A glutamate sits beside a run of leucines and isoleucines on the largely helical surface of the target, an ArsR/SmtB family transcription factor from Marinitoga. A nanobody directed at this site was varied by side-chain swaps, with each design compared against the best so far, the current lead. Every structure and binding outcome described here was computed, and none was measured.

Target sequence: MKNLLYKWGDIIFEKDVEKLANVFSVLGSPIRIKILSLLLERPYCVNHISKSLNISQPLASQHLKSLKENGFVICERDAQRIRYKISSEEFKEFLNKLISEIKKLEVIK

Starting nanobody: QVQLQESGGGLVQPGGSLRLSCTASESISSLHAVGWYRQISGKERELVARIHILIGVADYSDSVKGRFTITRDNTKNTVYLQMNSLKRGDTAVYYCNALRISGSINENIWGQGTQVTVSS

Here is the predicted structure of the unmutated complex.
């Protein structure tokens, strides 16, 4: 019994690797990166995001749904309007740091 | 602290053109967005045009779409607003605005404003 409990730690590490891979898969979309970049400024409704990125409203909504389901954005109701925002200050800080560091990377010529 | 210097305002006839310039004291590549707002006398400041630096997209108010064009020159740390087919209703003080986001804090930086007057 004891040996099985200690092997659960190995399973937990594999779940963390899969979680990390899923995070990068969701963030690995140029459209979703552009949406997140707009939302760094302030909350926006899907109509504004659609117009700003020059994409259809159904397409913007599909990407926002994916971001929301994966915990990157949340909805807030403003009167009769639903606006999307970055899910937390910690994630906002992570995004800003990630963008800053990617600009410094020499991997891409 | 980032400072913004505007130029290019003045008096122009209806149908004429002006180009506004906004030069930042630091690299604009470090800013989230740079753009132009205007204040028509007796009204609140309103967005005219804004470029999101990382993603390169521009937003325009409906009232200027098709007539105004925002562009940037990273080597000069300058953003330009080309204003064509000017109307009397475009008369306003035009302010450059830059958005800097540090961590989770949004900082809006404003220029001093430049007057644009459309009159004959």
């Amino acid at each position: 019994m004891k040996n099985l409990l200690y092997k659960w730690g190995d399973i937990i590490f594999e779940k963390d690797v899969e979680k990390l891979a899923n995070v990068f898969s969701v963030l690995g979309s140029p459209i979703r990166i552009k949406i997140l970049s707009l939302l760094l400024e302030r909350p926006y409704c899907v109509n504004h995001i659609s117009k700003s990125l020059n994409i259809s409203q159904p397409l913007a909504s599909q990407h926002l749904k994916s971001l929301k389901e994966n915990g990157f954005v949340i909805c807030e109701r403003d009167a009769q309007r639903i606006r999307y925002k970055i899910s937390s200050e910690e994630f906002k800080e992570f995004l800003n740091k990630l963008i800053s560091e990617i600009k410094k990377l020499e991997v891409i010529k | 602290q980032v400072q913004l210097q505007e130029s290019g305002g003045g008096l122009v006839q209806p149908g004429g053109s002006l180009r506004l310039s906004c030069t930042a004291s630091e690299s604009i590549s470090s800013l989230h967005a740079v753009g132009w707002y205007r204040q028509i006398s007796g009204k609140e400041r309103e967005l005219v045009a804004r470029i999101h630096i990382l993603i390169g997209v521009a937003d325009y108010s409906d009232s200027v779409k098709g007539r105004f064009t925002i562009t940037r020159d990273n080597t000069k740390n300058t953003v330009y607003l080309q204003m064509n087919s000017l109307k009397r209703g475009d008369t306003a003080v035009y302010y450059c605005n830059a958005l800097r986001i540090s961590g989770s804090i949004n900082e809006n930086i404003w220029g001093q404003g430049t007057q644009v007057t459309v009159s004959s």

Residues are numbered sequentially along each chain, not by an antibody scheme. The glutamate is target E41, and all swaps were made in the binder.

## Design 1: positions 104 and 106

The first design swapped S to Y at position 104 and N to R at position 106, both in CDR3. S104 had rested against target E89, K92 and E93, with a backbone hydrogen bond to K92, while N106 hydrogen-bonded to target K92 and the E41 backbone. Predicted binding was greatly reduced, and no reliable pose emerged. The larger side chains may have crowded the site, or arginine may have been repelled by target K92.

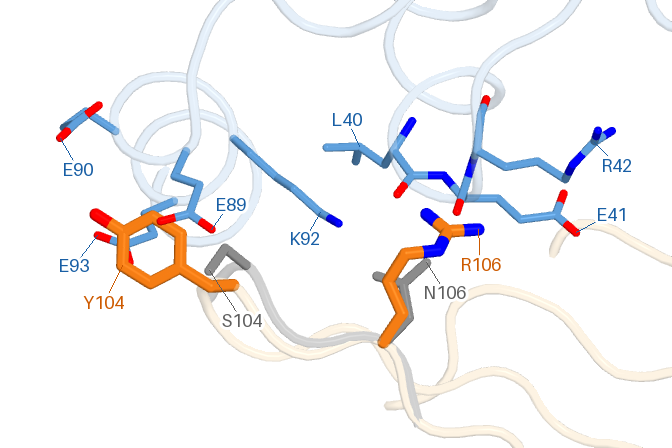
S to Y at position 104 and N to R at position 106, overlaid on the earlier pose, with old side chains gray, new ones orange and target residues, including E41, E89, K92 and E93, blue. These views use one predicted model apiece and draw its polar contacts as dashes; only those that persist from model to model count as bonds in the text.

## Design 2: positions 29 and 101

Next came S to L at position 29 in CDR1 and I to V at position 101 in CDR3. The S29 backbone had hydrogen-bonded to target K103, and I101 lay against target L40 and N96. The pair was predicted to weaken binding. The binder could not be placed with confidence, but the shorter valine may have reached target L40 less well.

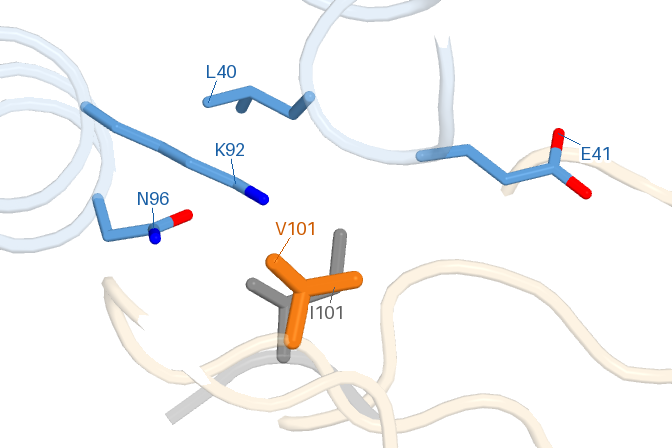
I to V at position 101, near target L40, E41, K92 and N96.

## Design 3: positions 29 and 103

S to Y at position 29 was combined with G to P at position 103 in CDR3. Both old residues had made backbone hydrogen bonds, S29 to target K103 and G103 to target N96. Predicted binding was reduced, and the pose was uncertain. Proline restricts the backbone and lacks an amide hydrogen, so it could have disturbed the loop, though tyrosine may also have contributed.

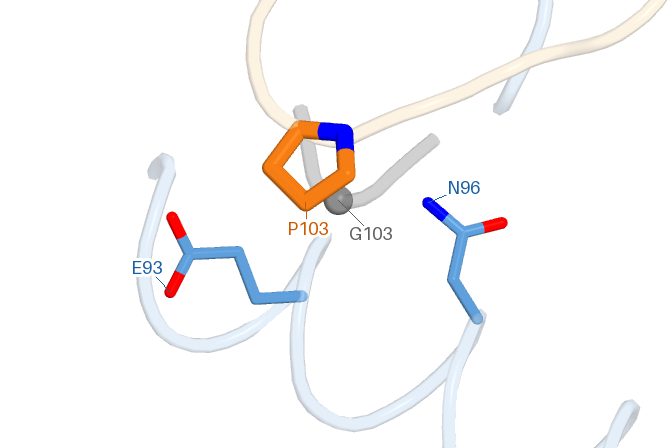
G to P at position 103, beside target E93 and N96.

## Design 4: positions 54 and 108

This design swapped L to W at position 54 in CDR2 and N to D at position 108 in CDR3. L54 had touched target I99, whereas N108 had no consistent partner on the target. The swaps were predicted to improve binding, and both entered the current lead.

W54 reached target I33, S37 and K103 as well as I99. Nearby, binder H32 gained contact with target E41, and binder I55 with target S37. Since D108 still made no lasting contact, broader coverage of a hydrophobic patch by the indole ring was the likelier explanation.

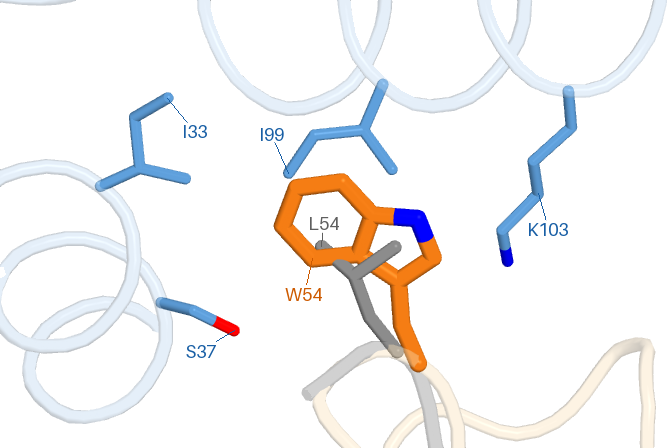
L to W at position 54, among target I33, S37, I99 and K103.

## Design 5: positions 55 and 103

The swaps were I to F at position 55 in CDR2 and G to S at position 103. I55 had nestled against target K34, S37 and L38, and the G103 backbone bonded to target N96. Predicted binding was sharply reduced, leaving no dependable pose. The ring may have fitted poorly where isoleucine sat, or the loop may have needed glycine's flexibility.

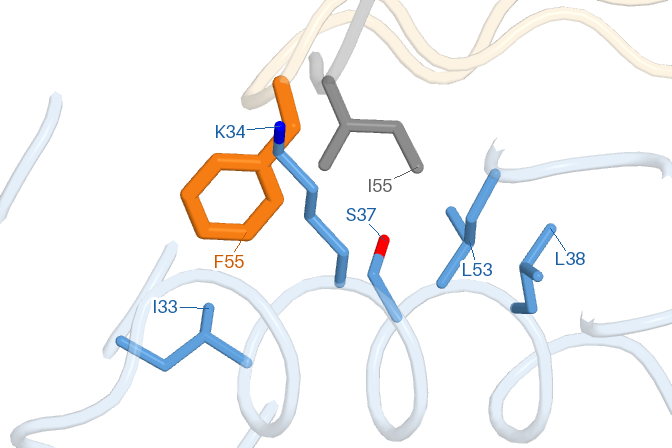
I to F at position 55, facing target K34, S37, L38 and L53.

## Design 6: positions 55 and 106

I to Y at position 55 altered the same contact with target K34, S37 and L38. Alongside it, N to D at position 106 replaced an amide bonded to target K92 and the backbone of L40 and E41. Together they were predicted to impair binding severely. No trustworthy pose was available, but aspartate's side chain cannot donate hydrogen bonds to backbone carbonyls, and a ring at 55 may again have been too bulky.

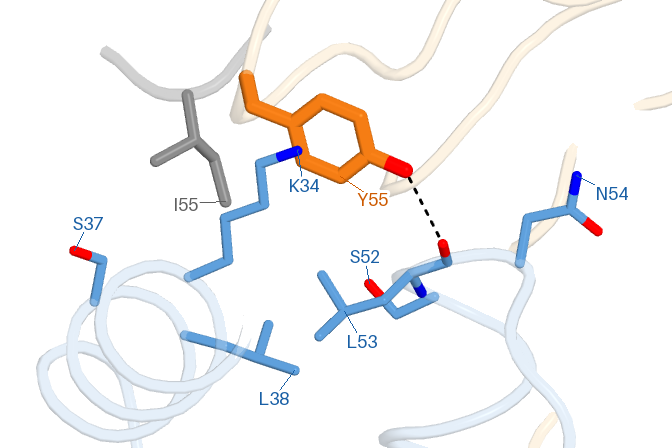
I to Y at position 55, with target K34, S37, L38 and L53.

## Design 7: positions 29 and 50

Here S to L at position 29 accompanied R to D at position 50 in CDR2. In the current lead, S29 only grazed target K103, while R50 formed a salt bridge with target E41. This design was predicted to diminish binding. L29 kept the same marginal contact, but D50 put a negative charge close to target E41, making repulsion the probable cause.

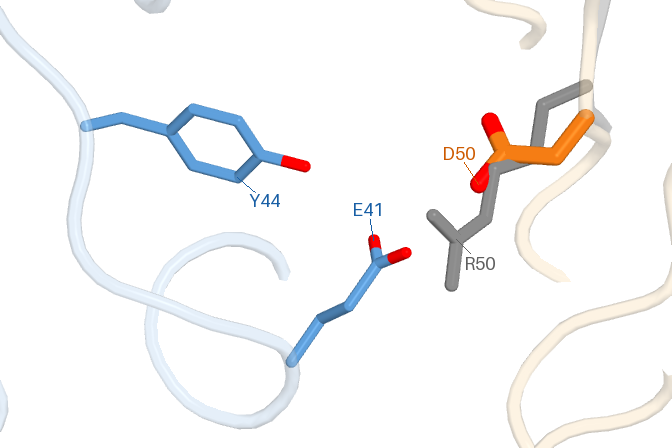
R to D at position 50, near target E41 and Y44.

## Design 8: positions 29 and 104

Two serines were trimmed, S to A at position 29 and S to G at position 104. The first had brushed target K103, and the second sat against target E89, K92 and E93. Predicted binding was greatly reduced, with no convincing placement of the binder. Glycine may have given up useful packing and loosened CDR3.

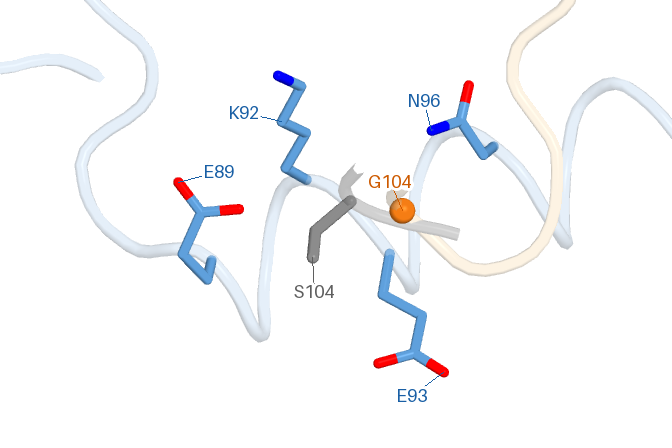
S to G at position 104, beside target E89, K92, E93 and N96.

## Design 9: positions 32 and 59

H to K at position 32 in CDR1 was paired with D to H at position 59 in CDR2. H32 had touched target S37, L40 and E41 and bonded to the S37 backbone, while D59 hydrogen-bonded to target S52. The combination was predicted to weaken binding substantially. The pose was unresolved, though a flexible lysine might have been a poor substitute for the compact ring, even near a glutamate.

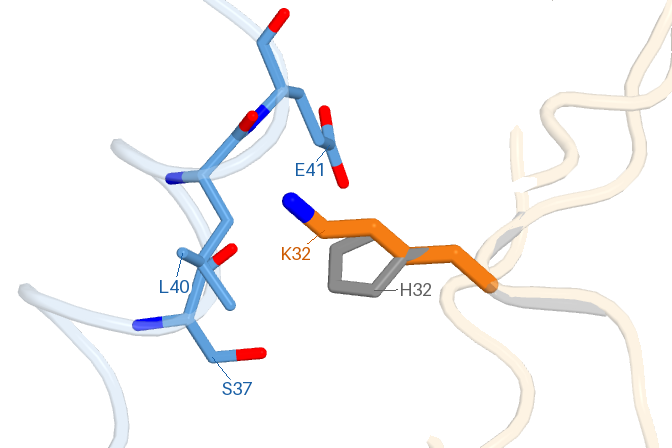
H to K at position 32, overlaid on the earlier pose, with target S37, L40 and E41.

## Design 10: positions 59 and 101

This design carried D to Y at position 59 and I to L at position 101. D59 had bonded to target S52, and I101 leaned on target L40 and N96. Predicted binding was reduced, and no contacts could be assigned reliably. Losing the hydrogen bond or moving the branch point of the side chain at 101 could each have been responsible.

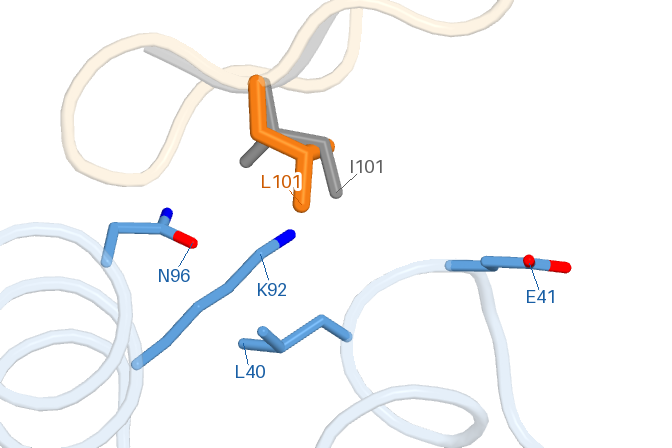
I to L at position 101, near target L40, E41, K92 and N96.

## Design 11: positions 55 and 101

Two isoleucines were replaced, I to E at position 55 and I to Y at position 101. The former had covered target K34, S37 and L38, and the latter target L40 and N96. A large reduction in predicted binding followed, without a credible pose. Placing a charge against target L38 may have outweighed any attraction to K34, and tyrosine may have been too large at 101.

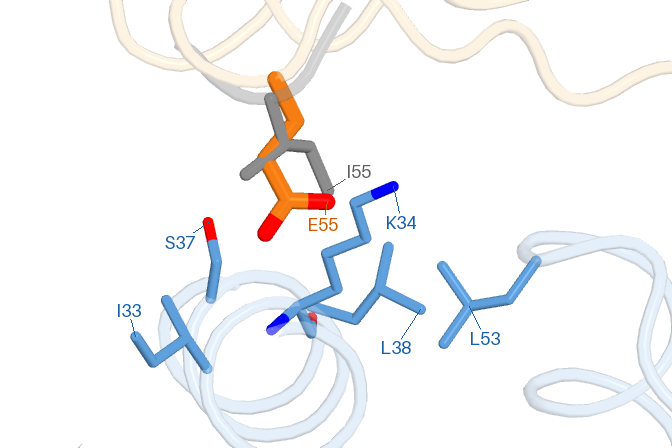
I to E at position 55, overlaid on the earlier pose, with target K34, S37 and L38.

## Design 12: positions 52 and 101

H to R at position 52 in CDR2 was tried with I to L at position 101. H52 had touched target L38 and hydrogen-bonded to E41, while I101 met target L40 and N96. The swaps were predicted to diminish binding greatly. With the pose in doubt, contacts offered no explanation, although L101 had also been present in design 10.

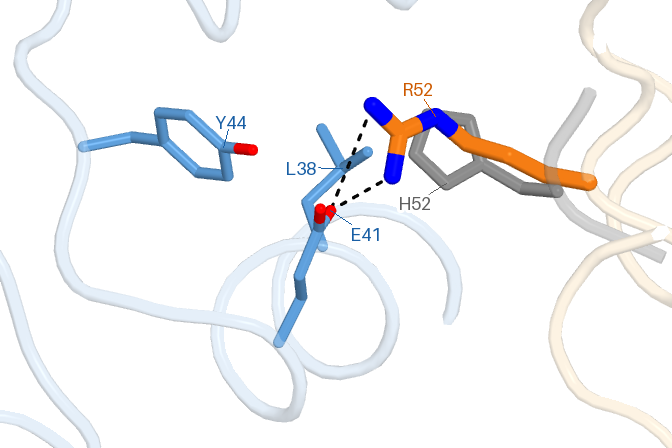
H to R at position 52, near target L38, E41 and Y44.

## Design 13: positions 52 and 54

H to R at position 52 appeared again, now with W to F at position 54. H52 had contacted target L38 and E41, and W54 spanned target I33, S37, I99 and K103. This pairing was predicted to strengthen binding, and it became the current lead.

R52 stayed against target L38, formed a salt bridge with E41 and hydrogen-bonded to Y44. F54 retained the contacts with target I33 and I99, while binder H32 lost its bond to target S37 and its packing against L40 and E41. The new charge pair plausibly outweighed these losses. In hindsight, the trouble in design 12 probably lay with L101 or its combination with R52.

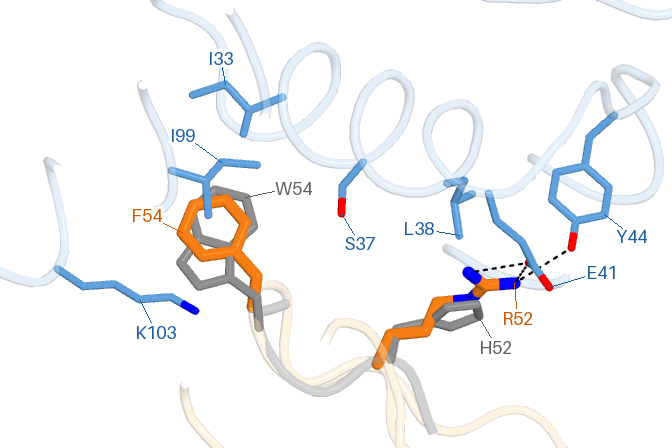
H to R at position 52 and W to F at position 54, with target I33, L38, E41, Y44 and I99.

## Design 14: positions 29 and 104

The next swaps were S to A at position 29 and S to T at position 104. The S29 backbone had bonded to target K103, and S104 hydrogen-bonded to target E89 and, through its backbone, K92. Predicted binding was essentially unchanged, so the current lead stayed. A29 preserved the backbone bond, which needs no hydroxyl. T104 lost serine's bonds but lay against target E89 and E93, perhaps in compensation.

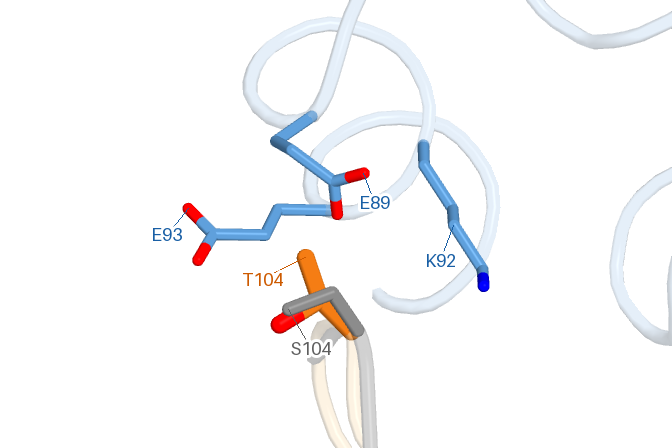
S to T at position 104, beside target E89, K92 and E93.

## Design 15: positions 101 and 104

I to A at position 101 was combined with S to T at position 104. In the current lead, I101 rested on target L40 and E41, and S104 bonded to target E89 and K92. Predicted binding was sharply reduced, and the binder had no clear placement. Because T104 had been tolerated in design 14, the loss of isoleucine's hydrophobic bulk was the stronger suspect.

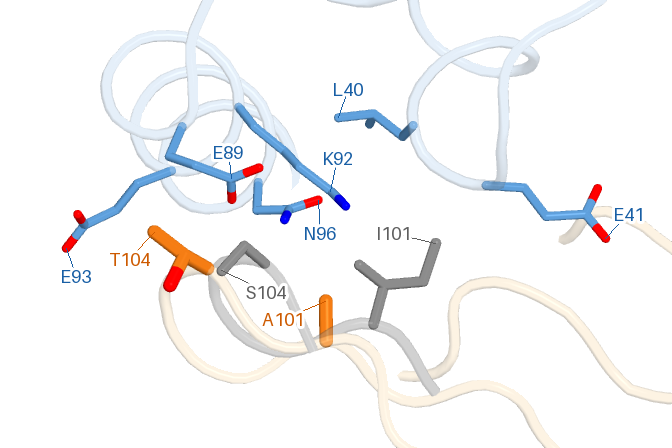
I to A at position 101 and S to T at position 104, with target L40, E41, E89 and K92.

## Design 16: positions 52 and 54

R to H at position 52 and F to L at position 54 restored the starting residues. R52 had engaged target L38, E41 and Y44, and F54 covered target I33 and I99. The reversal was predicted to impair binding. H52 touched only target L38, and L54 only target I99. Although binder S104 gained packing against target E89, this apparently did not offset the lost salt bridge and aromatic contact.

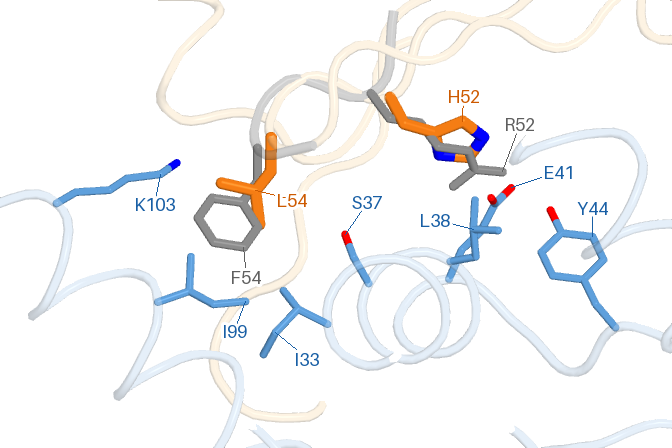
R to H at position 52 and F to L at position 54, with target I33, L38, E41, Y44 and I99.

## Design 17: positions 33 and 57

This design swapped A to S at position 33 in CDR1 and V to T at position 57 in CDR2. A33 had no persistent target contact, and V57 only skimmed target S52. The swaps were predicted to boost binding, and both were kept.

Neither new residue gained a contact, but the surrounding interface shifted. Binder H32 and R52 both settled against target E41, with H32 also hydrogen-bonding to it. Meanwhile binder R50 lost its salt bridge to target E41, R52 its bond to target Y44, and D59 its bond to target S52. The added hydroxyls may have adjusted the loops, but the contacts did not clearly explain the gain.

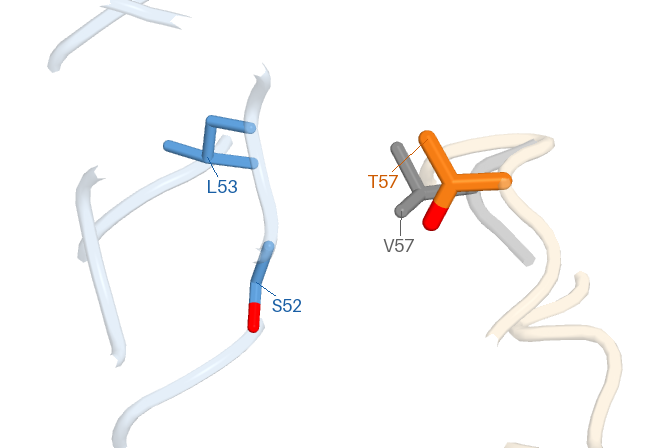
V to T at position 57, near target S52 and L53.

## The resulting binder

Design 17 was the best overall, differing from the start by S33, R52, F54, T57 and D108. Its predicted binding was greatly improved over the starting nanobody, and its interface was modelled with moderate confidence.

Final nanobody: QVQLQESGGGLVQPGGSLRLSCTASESISSLHSVGWYRQISGKERELVARIRIFIGTADYSDSVKGRFTITRDNTKNTVYLQMNSLKRGDTAVYYCNALRISGSINEDIWGQGTQVTVSS

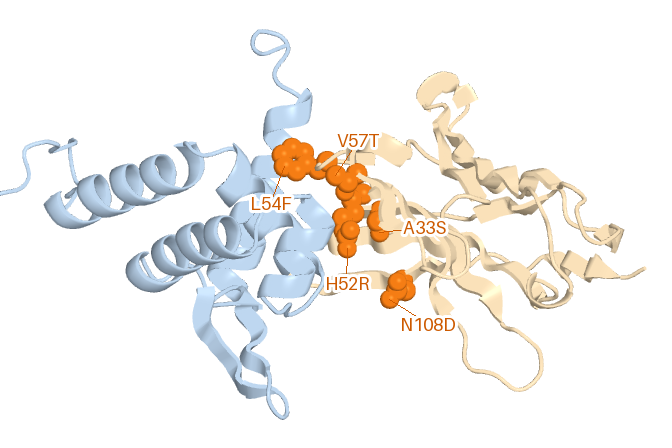
The whole final complex, with the target pale blue, the binder pale orange and side chains that differ from the start as orange spheres.

Because swaps came in pairs, preferences at single positions remain inferences. The predictions favored surrounding target E41 with positive charge and hydrogen-bond donors, supplied by binder R52 and H32, with binder L99 packed alongside. They also favored an aromatic ring at position 54 over target I33 and I99, isoleucine at 55 against target K34, S37 and L38, and isoleucine at 101 against target L40 and N96. In CDR3, serine or threonine suited position 104 near target E89 and E93, and asparagine at 106 linked target K92 to the backbone of L40 and E41. Position 29 reached target K103 through its backbone, and small hydroxyl-bearing residues at 33 and 57 seemed to help indirectly.

The predictions argued against acidic residues at 50 or 106 near target E41, rings or negative charge at 55, and tyrosine or glycine at 104. Every design that replaced binder G103 or I101 also lost predicted binding, even when the substitute at 101 was as similar as valine or leucine.